The target was a type II toxin-antitoxin system RelE/ParE family toxin from Flavobacterium.

Target sequence: MDVFWSGNAQVNYLEVIEQIFEKWNLDIVLRFENQVKELIEKISQYNYICPSSKIVNLHRCIINEHTSLIYKLDGNIINVIDIIFNQSNHKF

Starting nanobody, numbered sequentially along the chain: QVQLVETGGGLVQPGGSLRLSCTASGFTLIPALMTWYRQAPGKQRELVAVIIGRRGRTNYTDSVRGRFTISRDNTKNMVYLQMNSLKPEDTAVYYCNVSLSTSWGQGTQVTVSS

The two are predicted to dock like this:
């Protein structure tokens, strides 16, 4: 399946990476990237593996205890809609 | 799909310099990480240098700190590795990578020998 990232998801991914590096270290950054890669691969294999969010047709996947990935499926495309902090005031 | 092409390797004497280049294509996301790895024969691929985020913060493995400099040109999706004061232990195939890529380029051979 093809994977596309919304502009908002791209900006928030960069922000998360920068925050992880500032607060912790490079090893944690690399671990986070692996978690995201593995999650996207699982979504490609099991399209509805993550439960629905509060918004219809959007699914929320826990990346780790701090962050989640929001996606939807459009045919053979995984659209990454957002990356969020779990404890933020998000709409998902 | 992401395609990675490394260039600039070669044979050089100890104390010499090389500049490696990496072109990343097929990627529409500004990469959060751009990295250089190297792999010597019989060893695992190891991290050499990384440039992180929009601010372009850098980090290096201890064995190259002060000798190697990572840089990038985001307008061309290119990353560079300036290698100075090269030592025989720097001999390896050098690979670049970018955020979330699951693929590798062919790499570029660096050989430091008298």
């Amino acid at each position: 399946m093809d994977v596309f990232w919304s502009g908002n998801a791209q900006v928030n991914y960069l922000e998360v990476i920068e925050q992880i590096f500032e607060k912790w270290n490079l090893d944690i950054v690399l671990r986070f990237e692996n978690q995201v890669k593995e999650l996207i691969e699982k979504i490609s294999q099991y399209n509805y593996i993550c439960p629905s969010s509060k918004i219809v047709n959007l699914h929320r996947c826990i990346i780790n205890e701090h962050t989640s990935l929001i996606y939807k499926l459009d045919g053979n495309i995984i659209n990454v809609i957002d990356i969020i902090f779990n404890q933020s005031n998000h709409k998902f | 799909q992401v395609q990675l092409v490394e260039t600039g390797g070669g044979l050089v004497q100890p104390g010499g310099s090389l500049r490696l280049s990496c072109t990343a294509s097929g990627f529409t996301l500004i990469p959060a990480l751009m990295t250089w790895y190297r792999q010597a024969p019989g060893k695992q691929r190891e991290l050499v240098a990384v440039i992180i985020g929009r601010r372009g913060r850098t980090n290096y493995t201890d064995s190259v700190r002060g000798r190697f400099t990572i840089s990038r040109d985001n307008t061309k999706n290119m990353v560079y590795l300036q290698m100075n004061s090269l030592k025989p232990e720097d001999t390896a195939v050098y690979y670049c990578n970018v955020s979330l890529s699951t693929s590798w380029g062919q790499g570029t051979q660096v050989t430091v020998s008298s």

Every structure and binding outcome described here was predicted by computation, not measured.

## Step 1: Binder Leu29 and Ser99

Glycine in place of Leu29 (CDR1) and aspartate in place of Ser99 (CDR3) gave a variant predicted to associate less readily than the parent, the best design so far. Position 29 only grazed target Gln10, before and after. Ser99 had hydrogen-bonded to target Glu33, whereas aspartate lay against target Tyr13, possibly repelled by the glutamate's like charge.

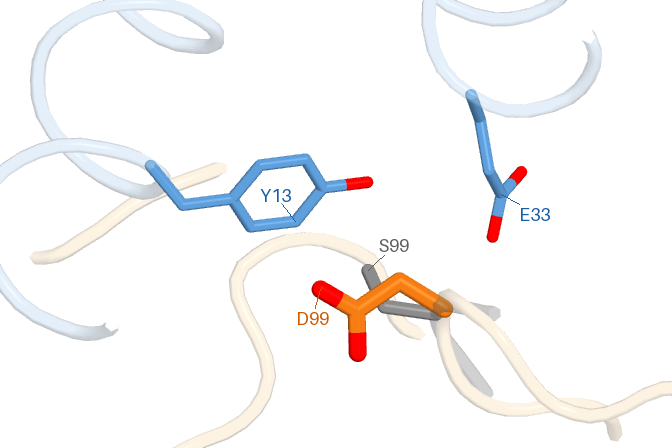
Aspartate in place of Ser99 near target Tyr13 and Glu33, with the old side chain gray, the new one orange and target residues blue. The close-ups each come from a single predicted structure, whose polar contacts are dashed; the text follows the consensus of the predictions, so the two can differ.

## Step 2: Binder Leu29 and Gly53

With serine in place of Leu29 and methionine in place of Gly53 (CDR2), modelling suggested poorer binding. Neither new side chain found a firm contact. Binder Arg54, Arg55 and Ser101 lost polar links to target Glu18, Glu22 and Lys37, respectively, so methionine may have disturbed its loop.

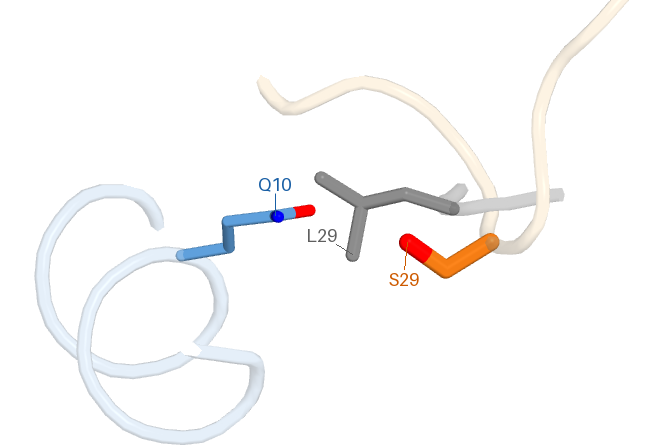
Serine in place of Leu29 near target Gln10, with the old binder laid onto the new pose.

## Step 3: Binder Asn59

The binder with valine in place of Asn59 (CDR2) was expected to bind more avidly and became the parent. Asparagine had touched target Leu26; valine reached target Phe21 as well. A nonpolar side chain probably suited this hydrophobic pair, outweighing the lost salt bridge between binder Arg55 and target Glu22.

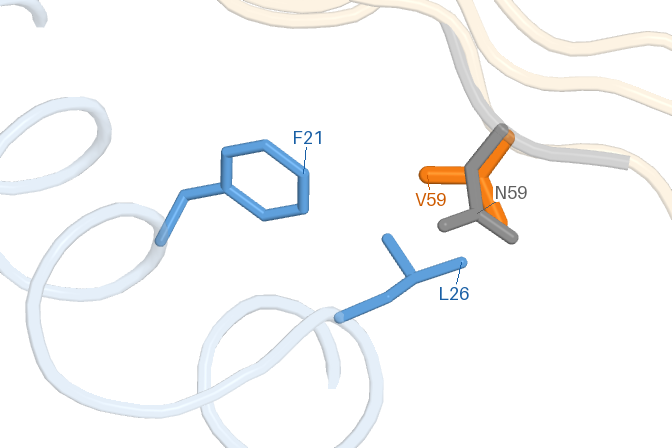
Valine in place of Asn59, with target Phe21 and Leu26.

## Step 4: Binder Leu29 and Leu100

For methionine in place of Leu29 and phenylalanine in place of Leu100 (CDR3), predicted affinity was lower. Methionine added target Tyr13 to its position's contacts. Phenylalanine kept target Trp5, Tyr13 and Val36 but exchanged Glu33 for Lys37. Binder Arg54 lost its salt bridge to target Glu18. The ring may have fitted less well, although neither mutation was tested alone.

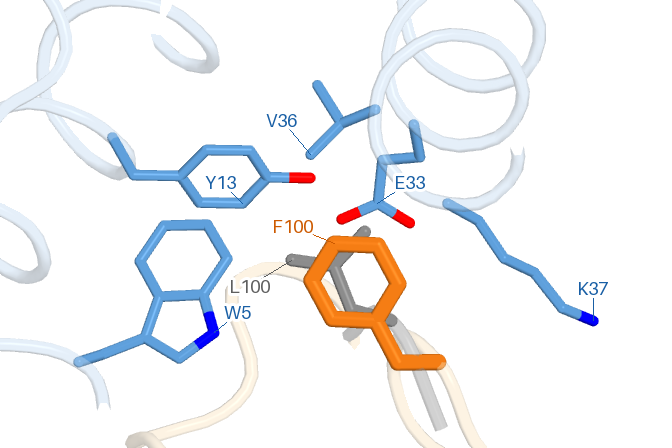
Phenylalanine in place of Leu100, with target Trp5, Tyr13, Glu33, Val36 and Lys37.

## Step 5: Binder Arg54 and Ser99

Calculations indicated that valine in place of both Arg54 (CDR2) and Ser99 strongly disfavored complex formation. Arginine had rested on target Leu14 and formed salt bridges with Glu15 and Glu18; valine kept only the backbone hydrogen bond to Glu18. Val99 touched target Tyr13 and Glu33 but had no hydroxyl to offer. Either polar loss could have mattered.

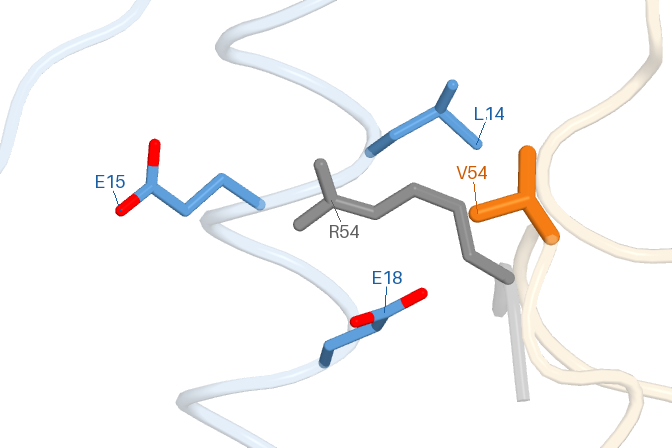
Valine in place of Arg54, with target Leu14, Glu15 and Glu18.

## Step 6: Binder Gly53 and Leu100

After tyrosine in place of Gly53 and arginine in place of Leu100, modelled binding moved sharply downward. Tyrosine settled against target Leu14, but arginine gave up leucine's packing on target Trp5, Tyr13 and Val36 and merely brushed Glu33. A charged group was probably ill suited to that largely hydrophobic patch.

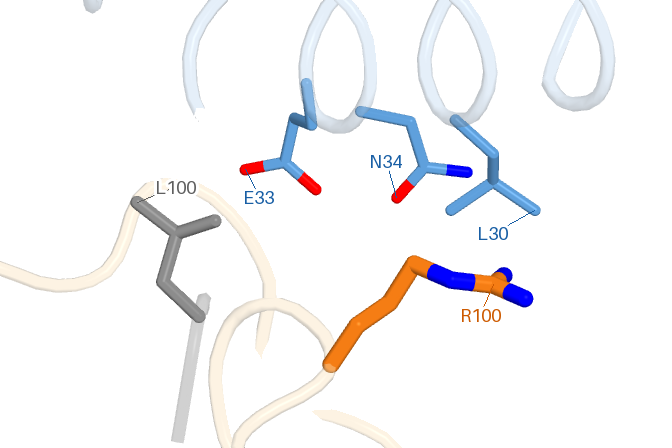
Arginine in place of Leu100 near target Leu30, Glu33 and Asn34, with the old binder laid onto the new pose.

## Step 7: Binder Leu100

Proline in place of Leu100 gave a variant predicted to associate about as readily as the parent, which was retained. Proline kept target Trp5 and Tyr13 but lost Glu33 and Val36. Binder Ser99 gained a hydrogen bond to target Tyr13, and binder Thr102 replaced Ser101 at target Lys37. Compact, nonpolar contact with the two aromatic rings apparently sufficed.

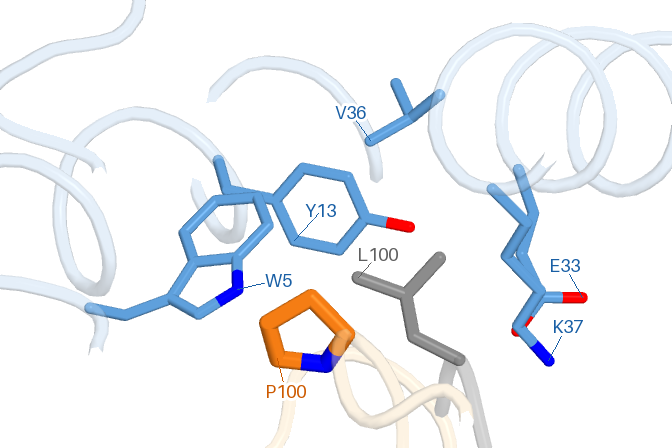
Proline in place of Leu100, with target Trp5, Tyr13, Glu33, Val36 and Lys37.

## Step 8: Binder Ala32

With glutamine in place of Ala32 (CDR1), modelling suggested poorer binding. Alanine's methyl group had nestled against Tyr13, Leu14 and Ile17 on a target helix, whereas glutamine touched only Leu14. The longer side chain probably did not fit this space.

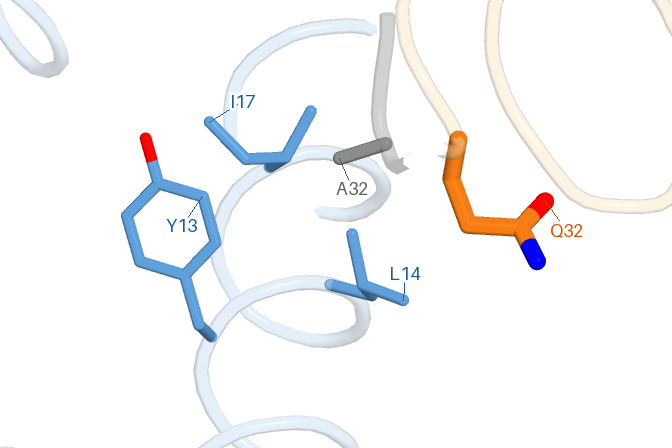
Glutamine in place of Ala32, with target Tyr13, Leu14 and Ile17.

## Step 9: Binder Gly56 and Arg57

The binder with aspartate in place of Gly56 and lysine in place of Arg57, both in CDR2, was expected to bind more avidly, and both were carried forward. Position 56 had no lasting target contact either way. Lysine stayed on target Phe21 but lost arginine's salt bridge to Glu22, while binder Leu29 reached target Gly7. These contacts did not readily explain the gain.

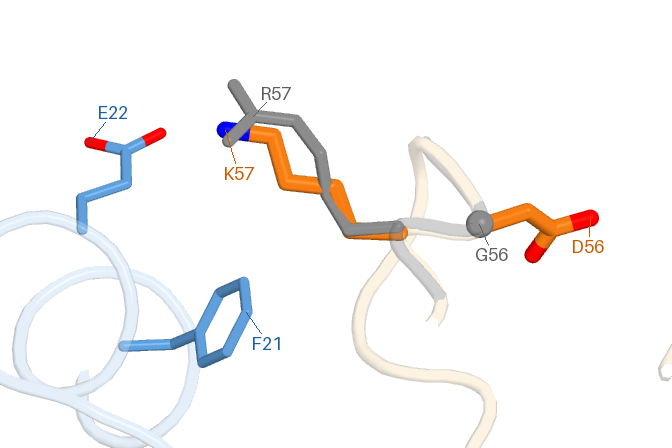
Aspartate in place of Gly56 and lysine in place of Arg57, with target Phe21 and Glu22.

## Step 10: Binder Ala32 and Ser99

For leucine in place of Ala32 and glutamine in place of Ser99, predicted affinity was much lower. Leucine, like glutamine at position 32 earlier, kept only target Leu14, suggesting a problem of size more than polarity. Gln99 lost the hydrogen bond to target Glu33 and only skimmed the surface.

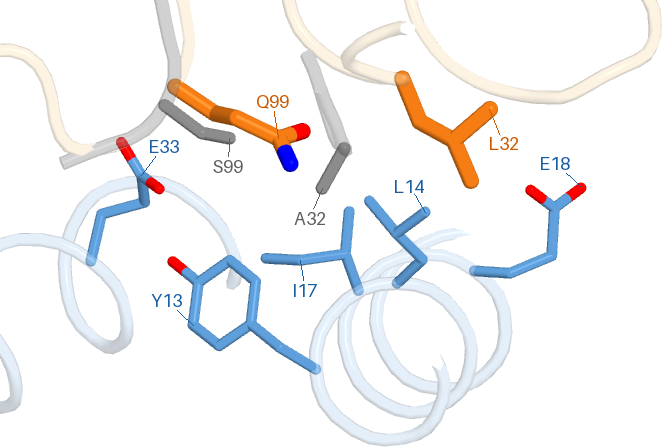
Leucine in place of Ala32 and glutamine in place of Ser99, with target Tyr13, Leu14, Ile17 and Glu33.

## Step 11: Binder Pro31 and Lys57

Calculations indicated that leucine in place of Pro31 (CDR1) and arginine in place of Lys57 favored complex formation, making this variant the parent. Arginine restored the salt bridge to target Glu22. Position 31 stayed off the target, yet binder Phe27 and Thr28 now met a target strand at Val3, Phe4 and Trp5, while binder Leu29 drew away. Removing the rigid proline may have let CDR1 settle differently.

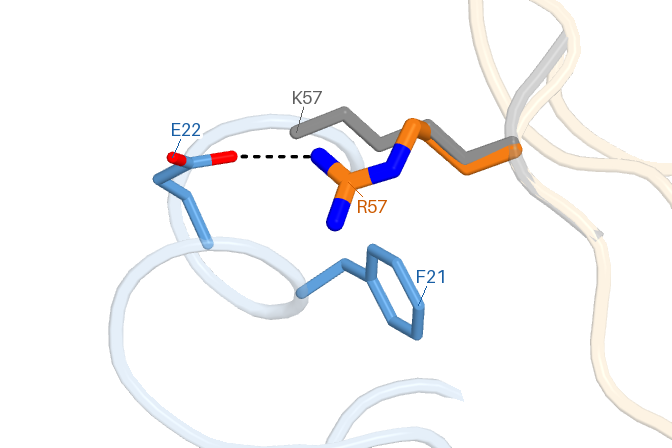
Arginine in place of Lys57, with target Phe21 and Glu22.

## Step 12: Binder Ile52

After lysine in place of Ile52 (CDR2), modelled binding fell steeply. Lysine still touched target Phe21, but binder Ala32, Leu33 and Arg54 lost interactions with target Ile17, Glu33 and Glu18, respectively. A charge in this hydrophobic spot probably unsettled the surrounding interface.

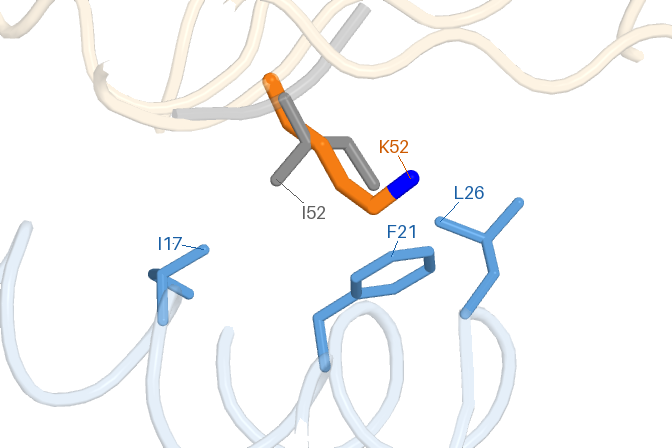
Lysine in place of Ile52, with target Ile17, Phe21 and Leu26.

## Step 13: Binder Leu29 and Ile30

Glycine in place of Leu29 and valine in place of Ile30 (CDR1) gave a variant predicted to associate less readily than the parent. Valine preserved isoleucine's contacts with target Trp5, Gln10 and Tyr13, and position 29 remained peripheral. Binder Phe27 and Thr28, however, left the target strand, perhaps because the smaller residues loosened the loop.

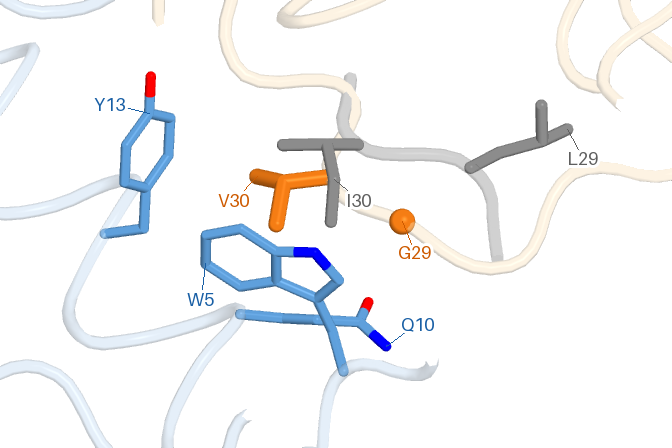
Glycine in place of Leu29 and valine in place of Ile30, with target Trp5, Gln10 and Tyr13.

## Step 14: Binder Ser99 and Thr102

With phenylalanine in place of Ser99 and serine in place of Thr102 (CDR3), modelling suggested much poorer binding. Phenylalanine lay against target Trp5, Tyr13 and Glu33 without serine's hydrogen bond, and position 102 lost its faint touch on target Lys37. CDR1 again left the strand, possibly displaced by the ring.

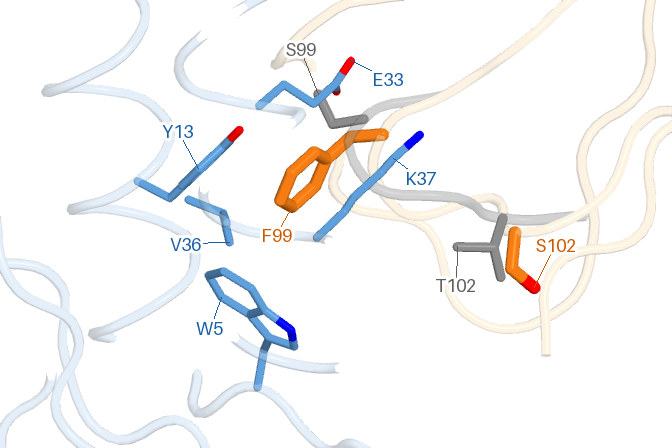
Phenylalanine in place of Ser99 and serine in place of Thr102, with target Trp5, Tyr13, Glu33, Val36 and Lys37.

## Step 15: Binder Ala32

The binder with tyrosine in place of Ala32 was expected to bind far less avidly. Tyrosine kept alanine's packing partners and added hydrogen bonds to target Tyr13 and Glu33, but binder Phe27 and Thr28 lost the strand. Accommodating a large ring apparently cost more than the new bonds returned.

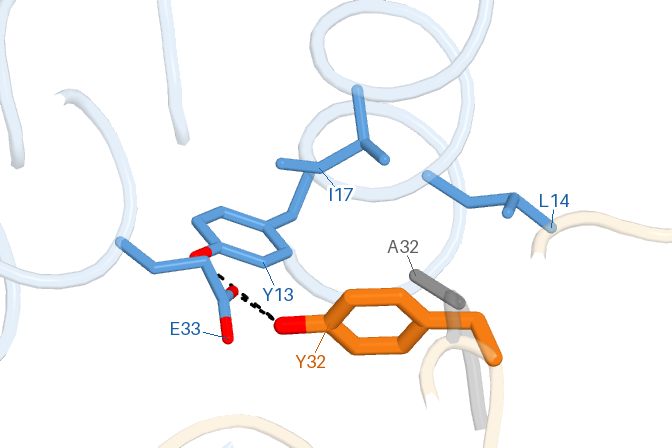
Tyrosine in place of Ala32, with target Tyr13, Leu14, Ile17 and Glu33.

## Step 16: Binder Ser99

For tyrosine in place of Ser99, predicted affinity was much lower. Tyrosine rested on target Tyr13, and both the hydrogen bond to target Glu33 and the CDR1 strand contacts disappeared. This single mutation suggested that a hydroxyl helped here only on a short side chain.

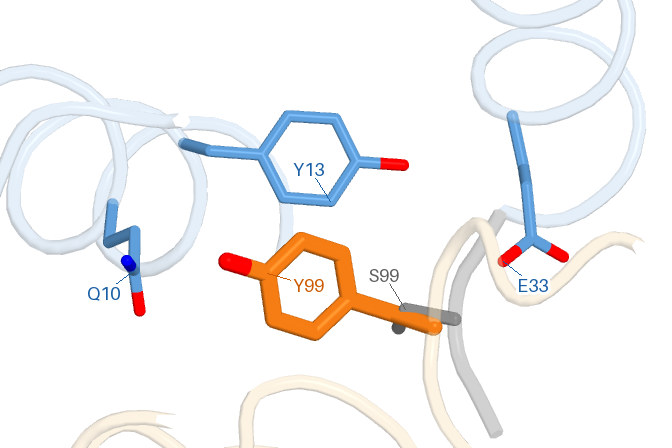
Tyrosine in place of Ser99, with target Gln10, Tyr13 and Glu33.

## Step 17: Binder Val59 and Ser99

Calculations indicated that tryptophan in place of Val59 and tyrosine in place of Ser99 strongly disfavored complex formation. Tryptophan kept target Leu26 but lost Phe21. Tyr99 hydrogen-bonded to target Tyr13 instead of Glu33, and the strand contacts vanished again. Because tyrosine alone had already fared badly, tryptophan's share remained uncertain.

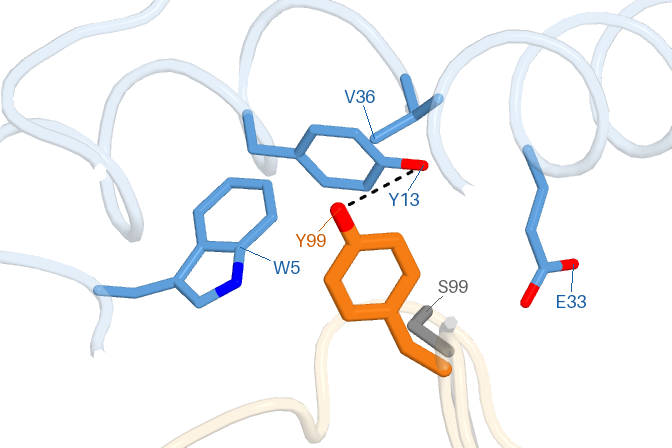
Tyrosine in place of Ser99, with target Trp5, Tyr13, Glu33 and Val36.

## The final design

The best design came from step 11 and carried leucine in place of Pro31, aspartate in place of Gly56 and valine in place of Asn59. It was predicted to bind far better than the starting nanobody, with a confidently modelled interface.

Final sequence: QVQLVETGGGLVQPGGSLRLSCTASGFTLILALMTWYRQAPGKQRELVAVIIGRRDRTVYTDSVRGRFTISRDNTKNMVYLQMNSLKPEDTAVYYCNVSLSTSWGQGTQVTVSS

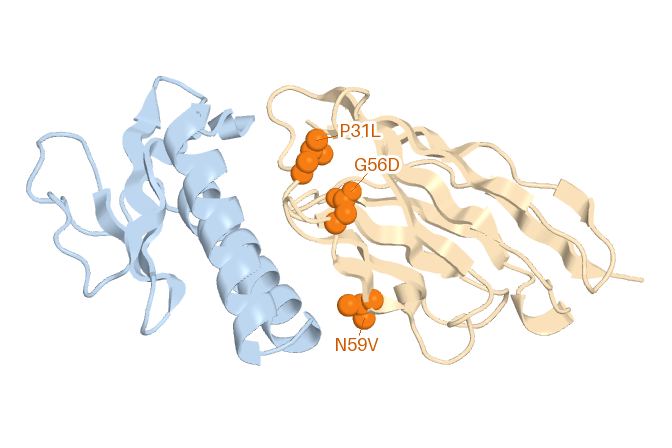
The final complex, with the target pale blue, the binder pale orange and side chains that differ from the start as orange spheres.

The predictions favored nonpolar binder residues over the target's hydrophobic patches: Ile52 and Val59 at Phe21, Val50 and Val59 at Leu26, and leucine or proline at position 100 against Trp5 and Tyr13. In CDR1, they favored Ile30 against target Trp5, Gln10 and Tyr13, with Phe27 and Thr28 along the target strand. Binder arginines 54, 55 and 57 complemented target Glu18 and Glu22, although not every salt bridge was needed.

Two binder positions appeared to need small side chains: alanine at 32, against target Tyr13, Leu14 and Ile17, and serine at 99, hydrogen-bonded to target Glu33. The predictions argued against bulk at either site and against a charge at 52. Less certainly, since these mutations came in pairs, they also disfavored a charge at 100 and the replacement of Leu29 or Gly53.